Scientist: The target is the ribonuclease VapC: MRGGSAETSTRQSTRTCPTVSGDSPADRGLIDTNIVIHLAALDPQELPEEMVISAVTLAELSAGPHHTDDPAERARRTSVLQHTEATFDPLPFDAEAARAFGLITGAVLVAGRTTRRRIADLMIASVAHANRLPLYTTNPGDFTGLVDLVSIRPVRRP

The starting minibinder has 66 residues: QSEEKKEFEEYAKEFLSALEALLGGDDEEDAELIKELKELMEEYLDNFPGDPEFFKKVMKKILAKQ

Co-folded model of the target and the binder:
Amino acid sequence: MRGGSAETSTRQSTRTCPTVSGDSPADRGLIDTNIVIHLAALDPQELPEEMVISAVTLAELSAGPHHTDDPAERARRTSVLQHTEATFDPLPFDAEAARAFGLITGAVLVAGRTTRRRIADLMIASVAHANRLPLYTTNPGDFTGLVDLVSIRPVRRP
Amino acid sequence: QSEEKKEFEEYAKEFLSALEALLGGDDEEDAELIKELKELMEEYLDNFPGDPEFFKKVMKKILAKQ
């Protein structure tokens, strides 16, 4: 049986019976928090083949249950967090992401003003930059001025 | 003082300076956040290599105020 080394770019070409499958390199992309929250409603053709999240997204989701007084909403936010933890192994916000944040802040301030509501988005973009990944988002306007630092891939809202 | 500590201090200072510029200083909660983060950074540097989850704690503190 030959196929194990094929995870990289195979074709089962196989010999005798090649098939078309995921033999192309995976298109990896970092998805933002809104994509995670609305994942079931989005068009899978607009998403990367390999979806990656940052630890910033997990931290945003972890804060979510604490920002509601409604027990039912708290339970729902907790469920989203638990599913996300089970599905993804997030990229860390580390010292390299912190350095990227300085570069990204400079670009954003030159391009226009921003607010504290966008800080989490800029931290996510910093992880994308540090890992050389495109950033998929339903809100591409939140990343104005970053085109030279992060590849921004818009995804239509449901 | 190791090379790792110097790199960490540089990156943390750049991060906090960038964060402070984004917040603008108009909001008392934002000023308190920056003060708390500076204190956390100083404590971490005094005990370097201290808590390996330092940036995770910083990130959670920032996001809790969103």
């Amino acid at each position: 049986m030959r196929g194990g080394s094929a995870e990289t770019s195979t074709r089962q070409s196989t010999r005798t019976c090649p098939t078309v499958s995921g033999d192309s390199p995976a298109d990896r992309g970092l998805i933002d928090t809104n994509i995670v929250i609305h994942l079931a409603a989005l068009d899978p053709q607009e998403l990367p083949e390999e979806m990656v999240i940052s630890a910033v997204t997990l931290a945003e989701l972890s804060a979510g249950p604490h920002h509601t007084d409604d027990p039912a909403e708290r339970a729902r936010r907790t469920s989203v967090l638990q599913h996300t933890e089970a599905t993804f192994d997030p990229l860390p916000f580390d010292a390299e992401a912190a350095r990227a944040f300085g570069l990204i802040t400079g670009a954003v301030l030159v391009a226009g003003r921003t607010t504290r509501r966008r800080i989490a988005d800029l931290m996510i973009a910093s992880v994308a930059h540090a890992n050389r990944l495109p950033l998929y988002t339903t809100n591409p306007g939140d990343f104005t001025g970053l085109v030279d630092l992060v590849s921004i891939r818009p995804v239509r809202r449901p | 003082q190791s090379e790792e500590k110097k790199e960490f201090e540089e990156y943390a200072k750049e991060f906090l300076s960038a964060l402070e510029a984004l917040l603008g200083g108009d909001d008392e909660e934002d000023a308190e956040l920056i003060k708390e983060l500076k204190e956390l950074m100083e404590e971490y540097l005094d005990n370097f290599p201290g808590d390996p989850e330092f940036f995770k704690k910083v990130m959670k503190k920032i996001l809790a105020k969103q």

What is the site like?

Colleague: It is mostly helical, with a hydrophobic patch around VapC's Phe93, Phe101, Ile119 and Met123, bordered by arginines. The binder covers it with helices 1 and 3. All structures here are modeled, and the effects on binding are estimates that no experiment has checked.

Scientist: What does Leu22 to Arg do in the binder's helix 1?

Colleague: Predicted binding is sharply reduced. Leucine nestles among target residues including Phe101, Leu109 and Leu122, where a charge is probably costly to bury. The arginine design has no reliable placement.

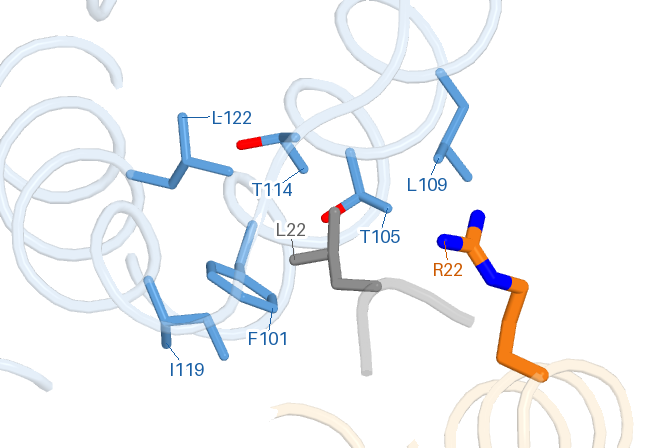
Leu22 to Arg overlaid on the earlier pose near target Phe101 and Leu122, with the old side chain gray, the new orange and target residues blue. Here and below, any dashes link polar atoms that lie close in one sampled model; some don't hold up in repeat predictions, and the text doesn't count them.

Scientist: And Leu19 to Trp, a turn earlier?

Colleague: The predicted effect is strongly negative. Leucine lies against target Phe101 and Ile119. Tryptophan may be too bulky there, though the resulting complex is too uncertain to tell.

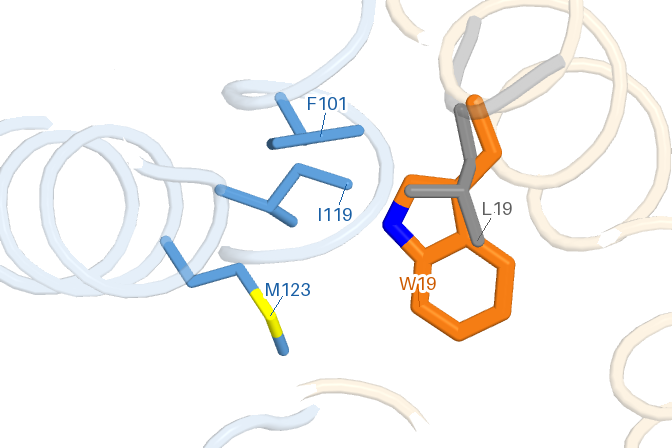
Leu19 to Trp, with target Phe101, Ile119 and Met123.

Scientist: What about Leu19 to Phe with Phe55 to Tyr in helix 3?

Colleague: Computed binding goes down steeply, leaving no dependable pose. One substitution enlarges the leucine, and the other adds a hydroxyl to a ring resting against target Phe93 and Ala98. Either could be responsible.

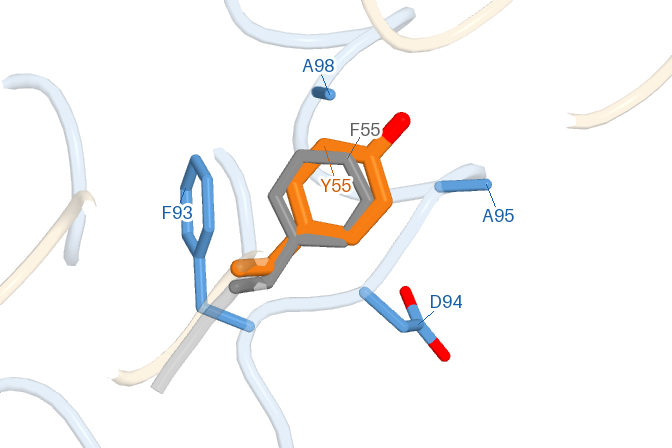
Phe55 to Tyr, with target Phe93, Asp94, Ala95 and Ala98.

Scientist: How does Phe15 to His fare in helix 1?

Colleague: It is computed to be very unfavorable, and the binder's position becomes unclear. Phenylalanine meets target Phe93, Ala98 and Phe101, a greasy surface that a smaller, polar ring probably suits poorly.

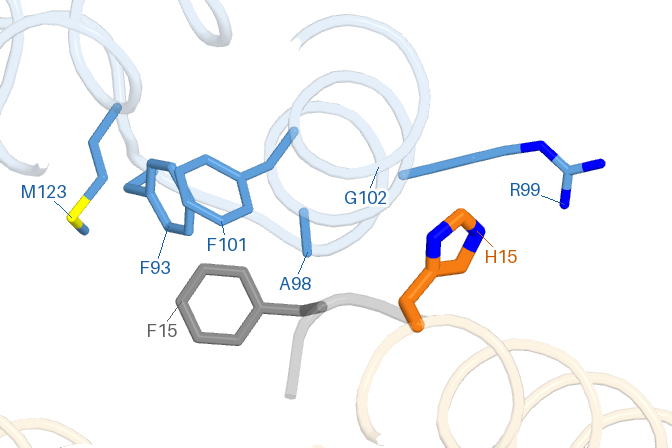
Phe15 to His on the earlier pose, near target Phe93 and Phe101.

Scientist: And Leu63 to Met in helix 3?

Colleague: Predicted binding is essentially unchanged, so the starting sequence remains the working design. Leucine touches target Ala59, Glu60 and Ala120, while methionine keeps only Glu60, suggesting the alanine contacts matter little.

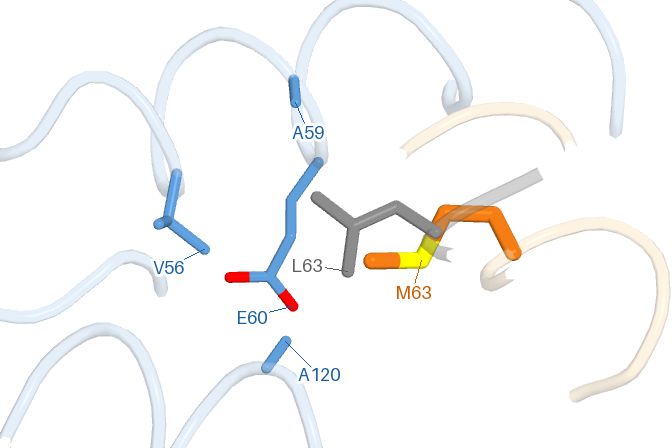
Leu63 to Met, with target Ala59, Glu60 and Ala120.

Scientist: What about Gln66 to Glu, at the C-terminus?

Colleague: Computed binding goes up greatly, and this becomes the working design. Glutamine grazes target Ile119, whereas glutamate just reaches target Arg117. Binder Leu22 gains contact with target Val108 and a backbone hydrogen bond to Thr114, while helix 3 loses some packing. Attraction to the nearby arginines is plausible, but such faint contact doesn't explain the size of the gain.

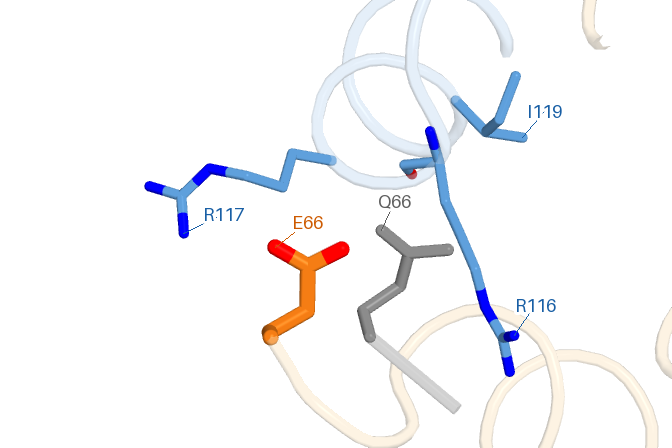
Gln66 to Glu, with target Arg116, Arg117 and Ile119.

Scientist: From there, what does Leu23 to Met do in helix 1?

Colleague: That design is far inferior by the score. Leucine touches target Thr115 and Ile119, but methionine keeps only Ile119. The binder shifts, and its Leu22 parts from target Leu109 and Thr114, so the branched leucine may help seat the helix.

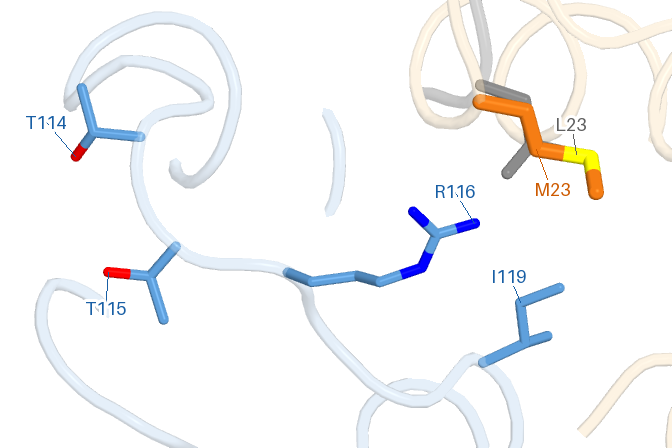
Leu23 to Met, with target Thr115 and Ile119.

Scientist: And Leu63 to Ile together with Glu66 to Arg?

Colleague: Predicted binding is much reduced. Isoleucine keeps target Glu60 and adds His67, while the new arginine brings positive charge beside target Arg117. Repulsion is a reasonable suspect, though neither substitution is isolated.

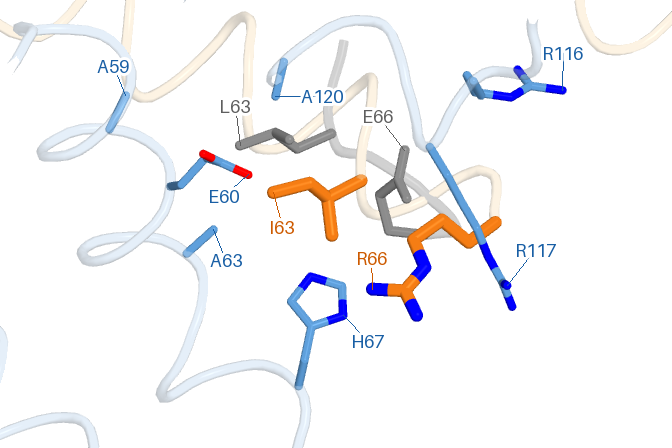
Leu63 to Ile and Glu66 to Arg, with target Glu60, His67 and Arg117.

Scientist: What about Ala18 to Ser in helix 1 with Asp30 to Asn in helix 2?

Colleague: The predicted effect is positive, and both join the working design. Serine keeps alanine's contact with target Phe101 but loses Thr105. Aspartate skims target Arg116, while asparagine has no lasting partner. Binder Ala21 and Leu22 gain backbone hydrogen bonds to target Arg113, and binder Glu66 meets target Arg118, although Leu22 gives up other contacts. This rearrangement may be the benefit, but neither substitution can take sole credit.

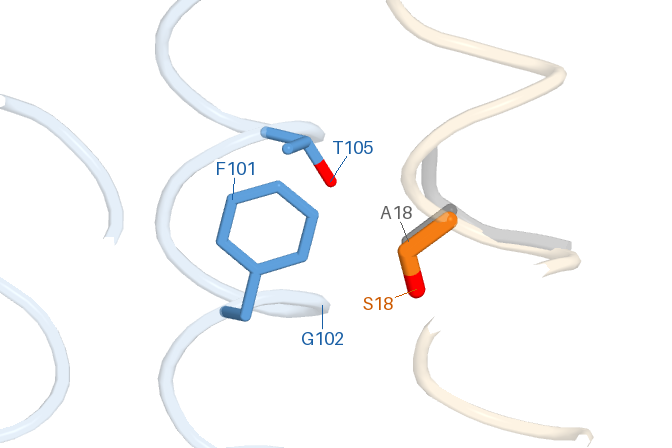
Ala18 to Ser, with target Phe101, Gly102 and Thr105.

Scientist: How does Leu19 to Ile compare?

Colleague: Computed binding goes down sharply, with no trustworthy pose. Leucine still lies against target Phe101 and Ile119 in the working design. Since both its isomer and the larger tryptophan fare badly, exact shape seems to matter.

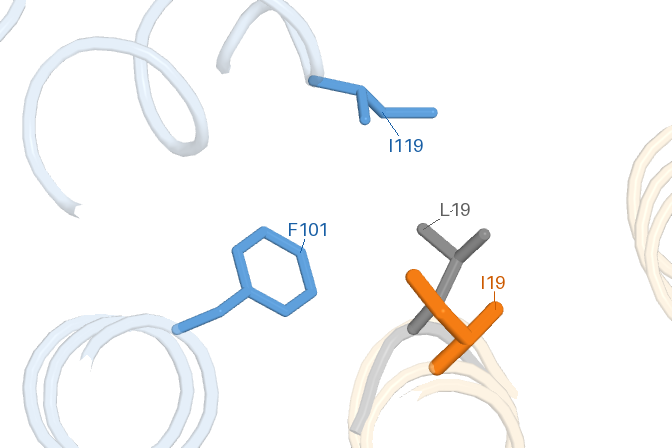
Leu19 to Ile on the earlier pose, near target Phe101 and Ile119.

Scientist: And Phe15 to Met?

Colleague: It is computed to be highly unfavorable, and no convincing complex emerges. The ring now contacts target Phe93, Phe101 and Met123. Taken with histidine, this suggests a need for both aromatic shape and hydrophobicity.

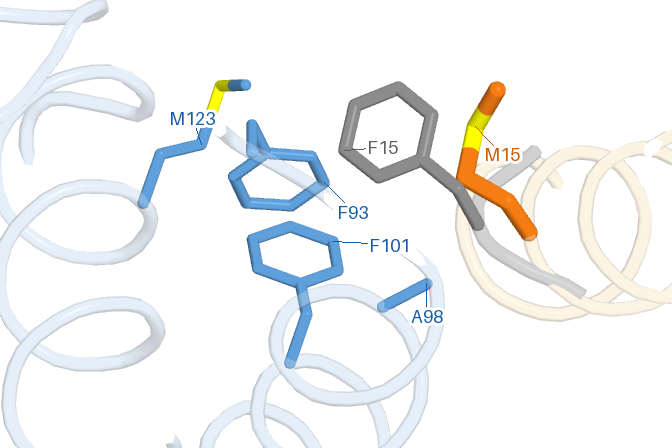
Phe15 to Met on the earlier pose, near target Phe93, Phe101 and Met123.

Scientist: What does Glu53 to Asp do, in the loop before helix 3?

Colleague: Predicted binding is about the same, and the substitution isn't kept. Neither acid has a consistent contact with VapC.

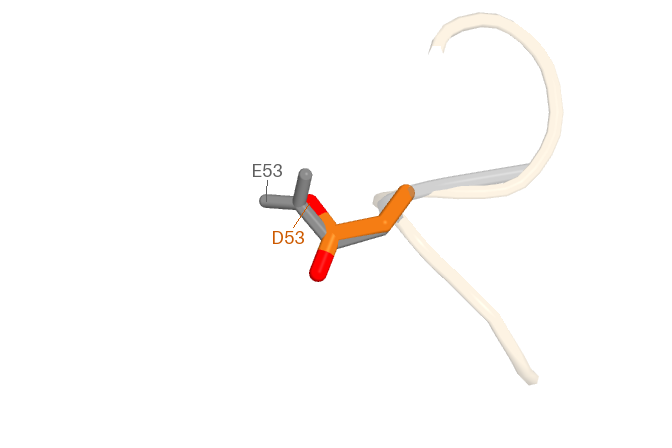
Glu53 to Asp, with no target residue close enough to draw.

Scientist: What about Ala21 to Ile in helix 1 with Ile62 to Tyr in helix 3?

Colleague: The pair is far inferior by the score. The binder sits differently, its residue 21 loses the hydrogen bond to target Arg113, and its residue 62 trades target Ile119 for Arg99. Added bulk at either position could be the cause.

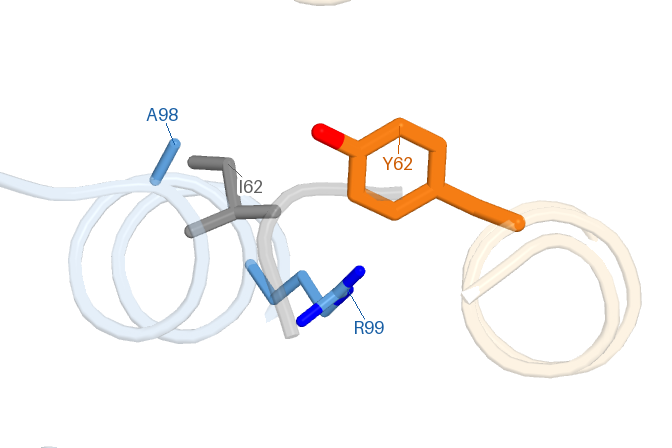
Ile62 to Tyr near target Ala98 and Arg99, with the old binder overlaid on the new pose.

Scientist: And Ile62 to Tyr alone?

Colleague: The predicted effect is again strongly negative, this time without a credible pose. Tyrosine may not fit where isoleucine meets target Ile119. It is damaging by itself, which leaves the effect of Ala21 to Ile unknown.

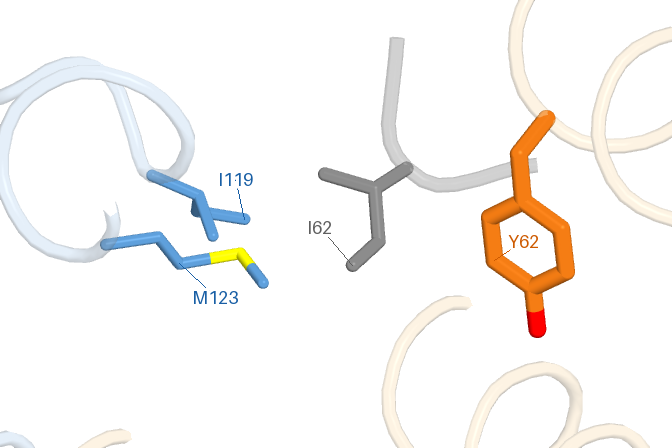
Ile62 to Tyr on the earlier pose, near target Ile119 and Met123.

Scientist: How about Leu22 to Ile?

Colleague: Predicted binding is greatly reduced, and placement becomes doubtful. Leucine fits against target Thr105, Val108 and Leu122 while its backbone bonds to Arg113. Isoleucine branches nearer the backbone, so, considering arginine too, this spot probably needs leucine's shape as well as its nonpolar character.

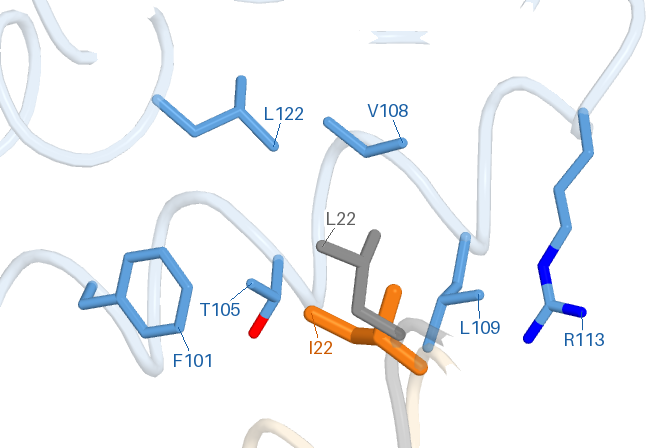
Leu22 to Ile on the earlier pose, near target Thr105, Val108, Arg113 and Leu122.

Scientist: And Phe15 to Met combined with Ile62 to Tyr?

Colleague: Computed binding goes down heavily, as with each alone, and the pose is unresolved. Neither appears to compensate for the other, presumably because packing around target Phe101 and Ile119 is disturbed.

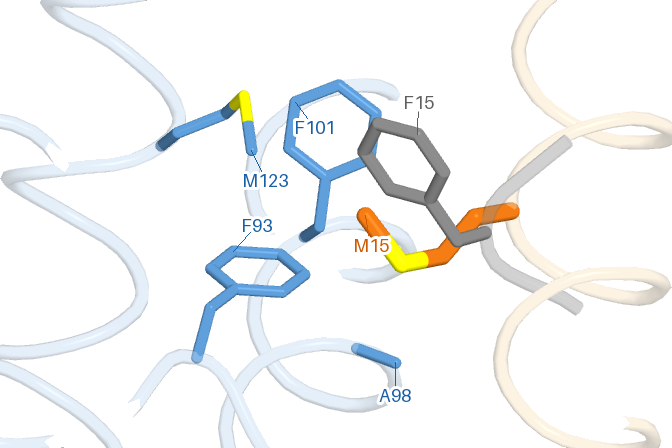
Phe15 to Met from the paired design on the earlier pose, near target Phe93 and Phe101.

Scientist: What does Glu14 to Ile do in helix 1?

Colleague: The predicted effect is roughly neutral, so glutamate stays. Both side chains lean on target Arg99, suggesting the charge is dispensable. Added contacts elsewhere, with target Ala95 and Val56, bring no evident benefit.

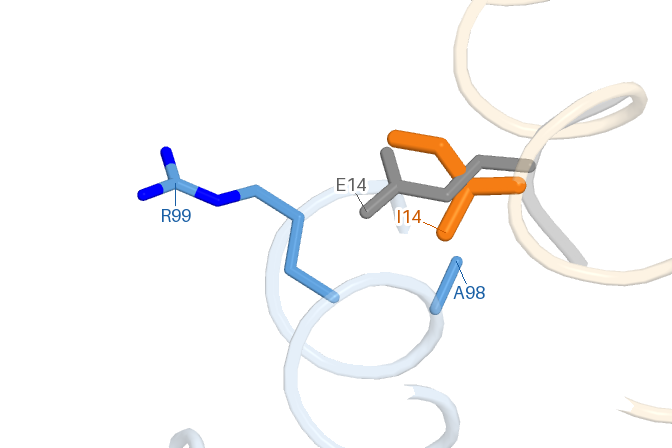
Glu14 to Ile, with target Ala98 and Arg99.

Scientist: Which design comes out best overall?

Colleague: The one carrying Ala18 to Ser, Asp30 to Asn and Gln66 to Glu. Its interface is confidently modeled, and predicted binding is much improved over the start: QSEEKKEFEEYAKEFLSSLEALLGGDDEENAELIKELKELMEEYLDNFPGDPEFFKKVMKKILAKE

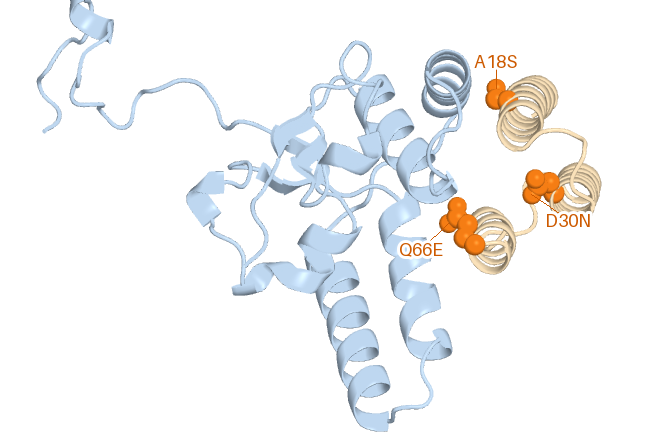
The final complex, with VapC pale blue, the binder pale orange and the substituted side chains as orange spheres.

Scientist: So what does VapC want from a binder?

Colleague: The predictions favor a closely fitted hydrophobic face. On helix 1, that means the Phe15 ring against target Phe93 and Phe101, Leu19 and Leu23 against target Ile119, and Leu22 against target Val108 and Leu122. On helix 3, Phe55 and Met59 cover target Met123, and Ile62 meets target Ile119.

At the rim, they favor backbone hydrogen bonds to target Arg113, seen with the binder's Ser18 and Asn30 pair, and an acidic residue at binder position 66. In the final model, that glutamate forms a salt bridge with target Arg118 and a hydrogen bond to the target's Ile119 backbone.

They disfavor polar or charged replacements at binder positions 15 and 22, large rings at 19 and 62, and probably positive charge at 66. Even conservative swaps, isoleucine at 19 or 22 and methionine at 15 or 23, are predicted to be costly.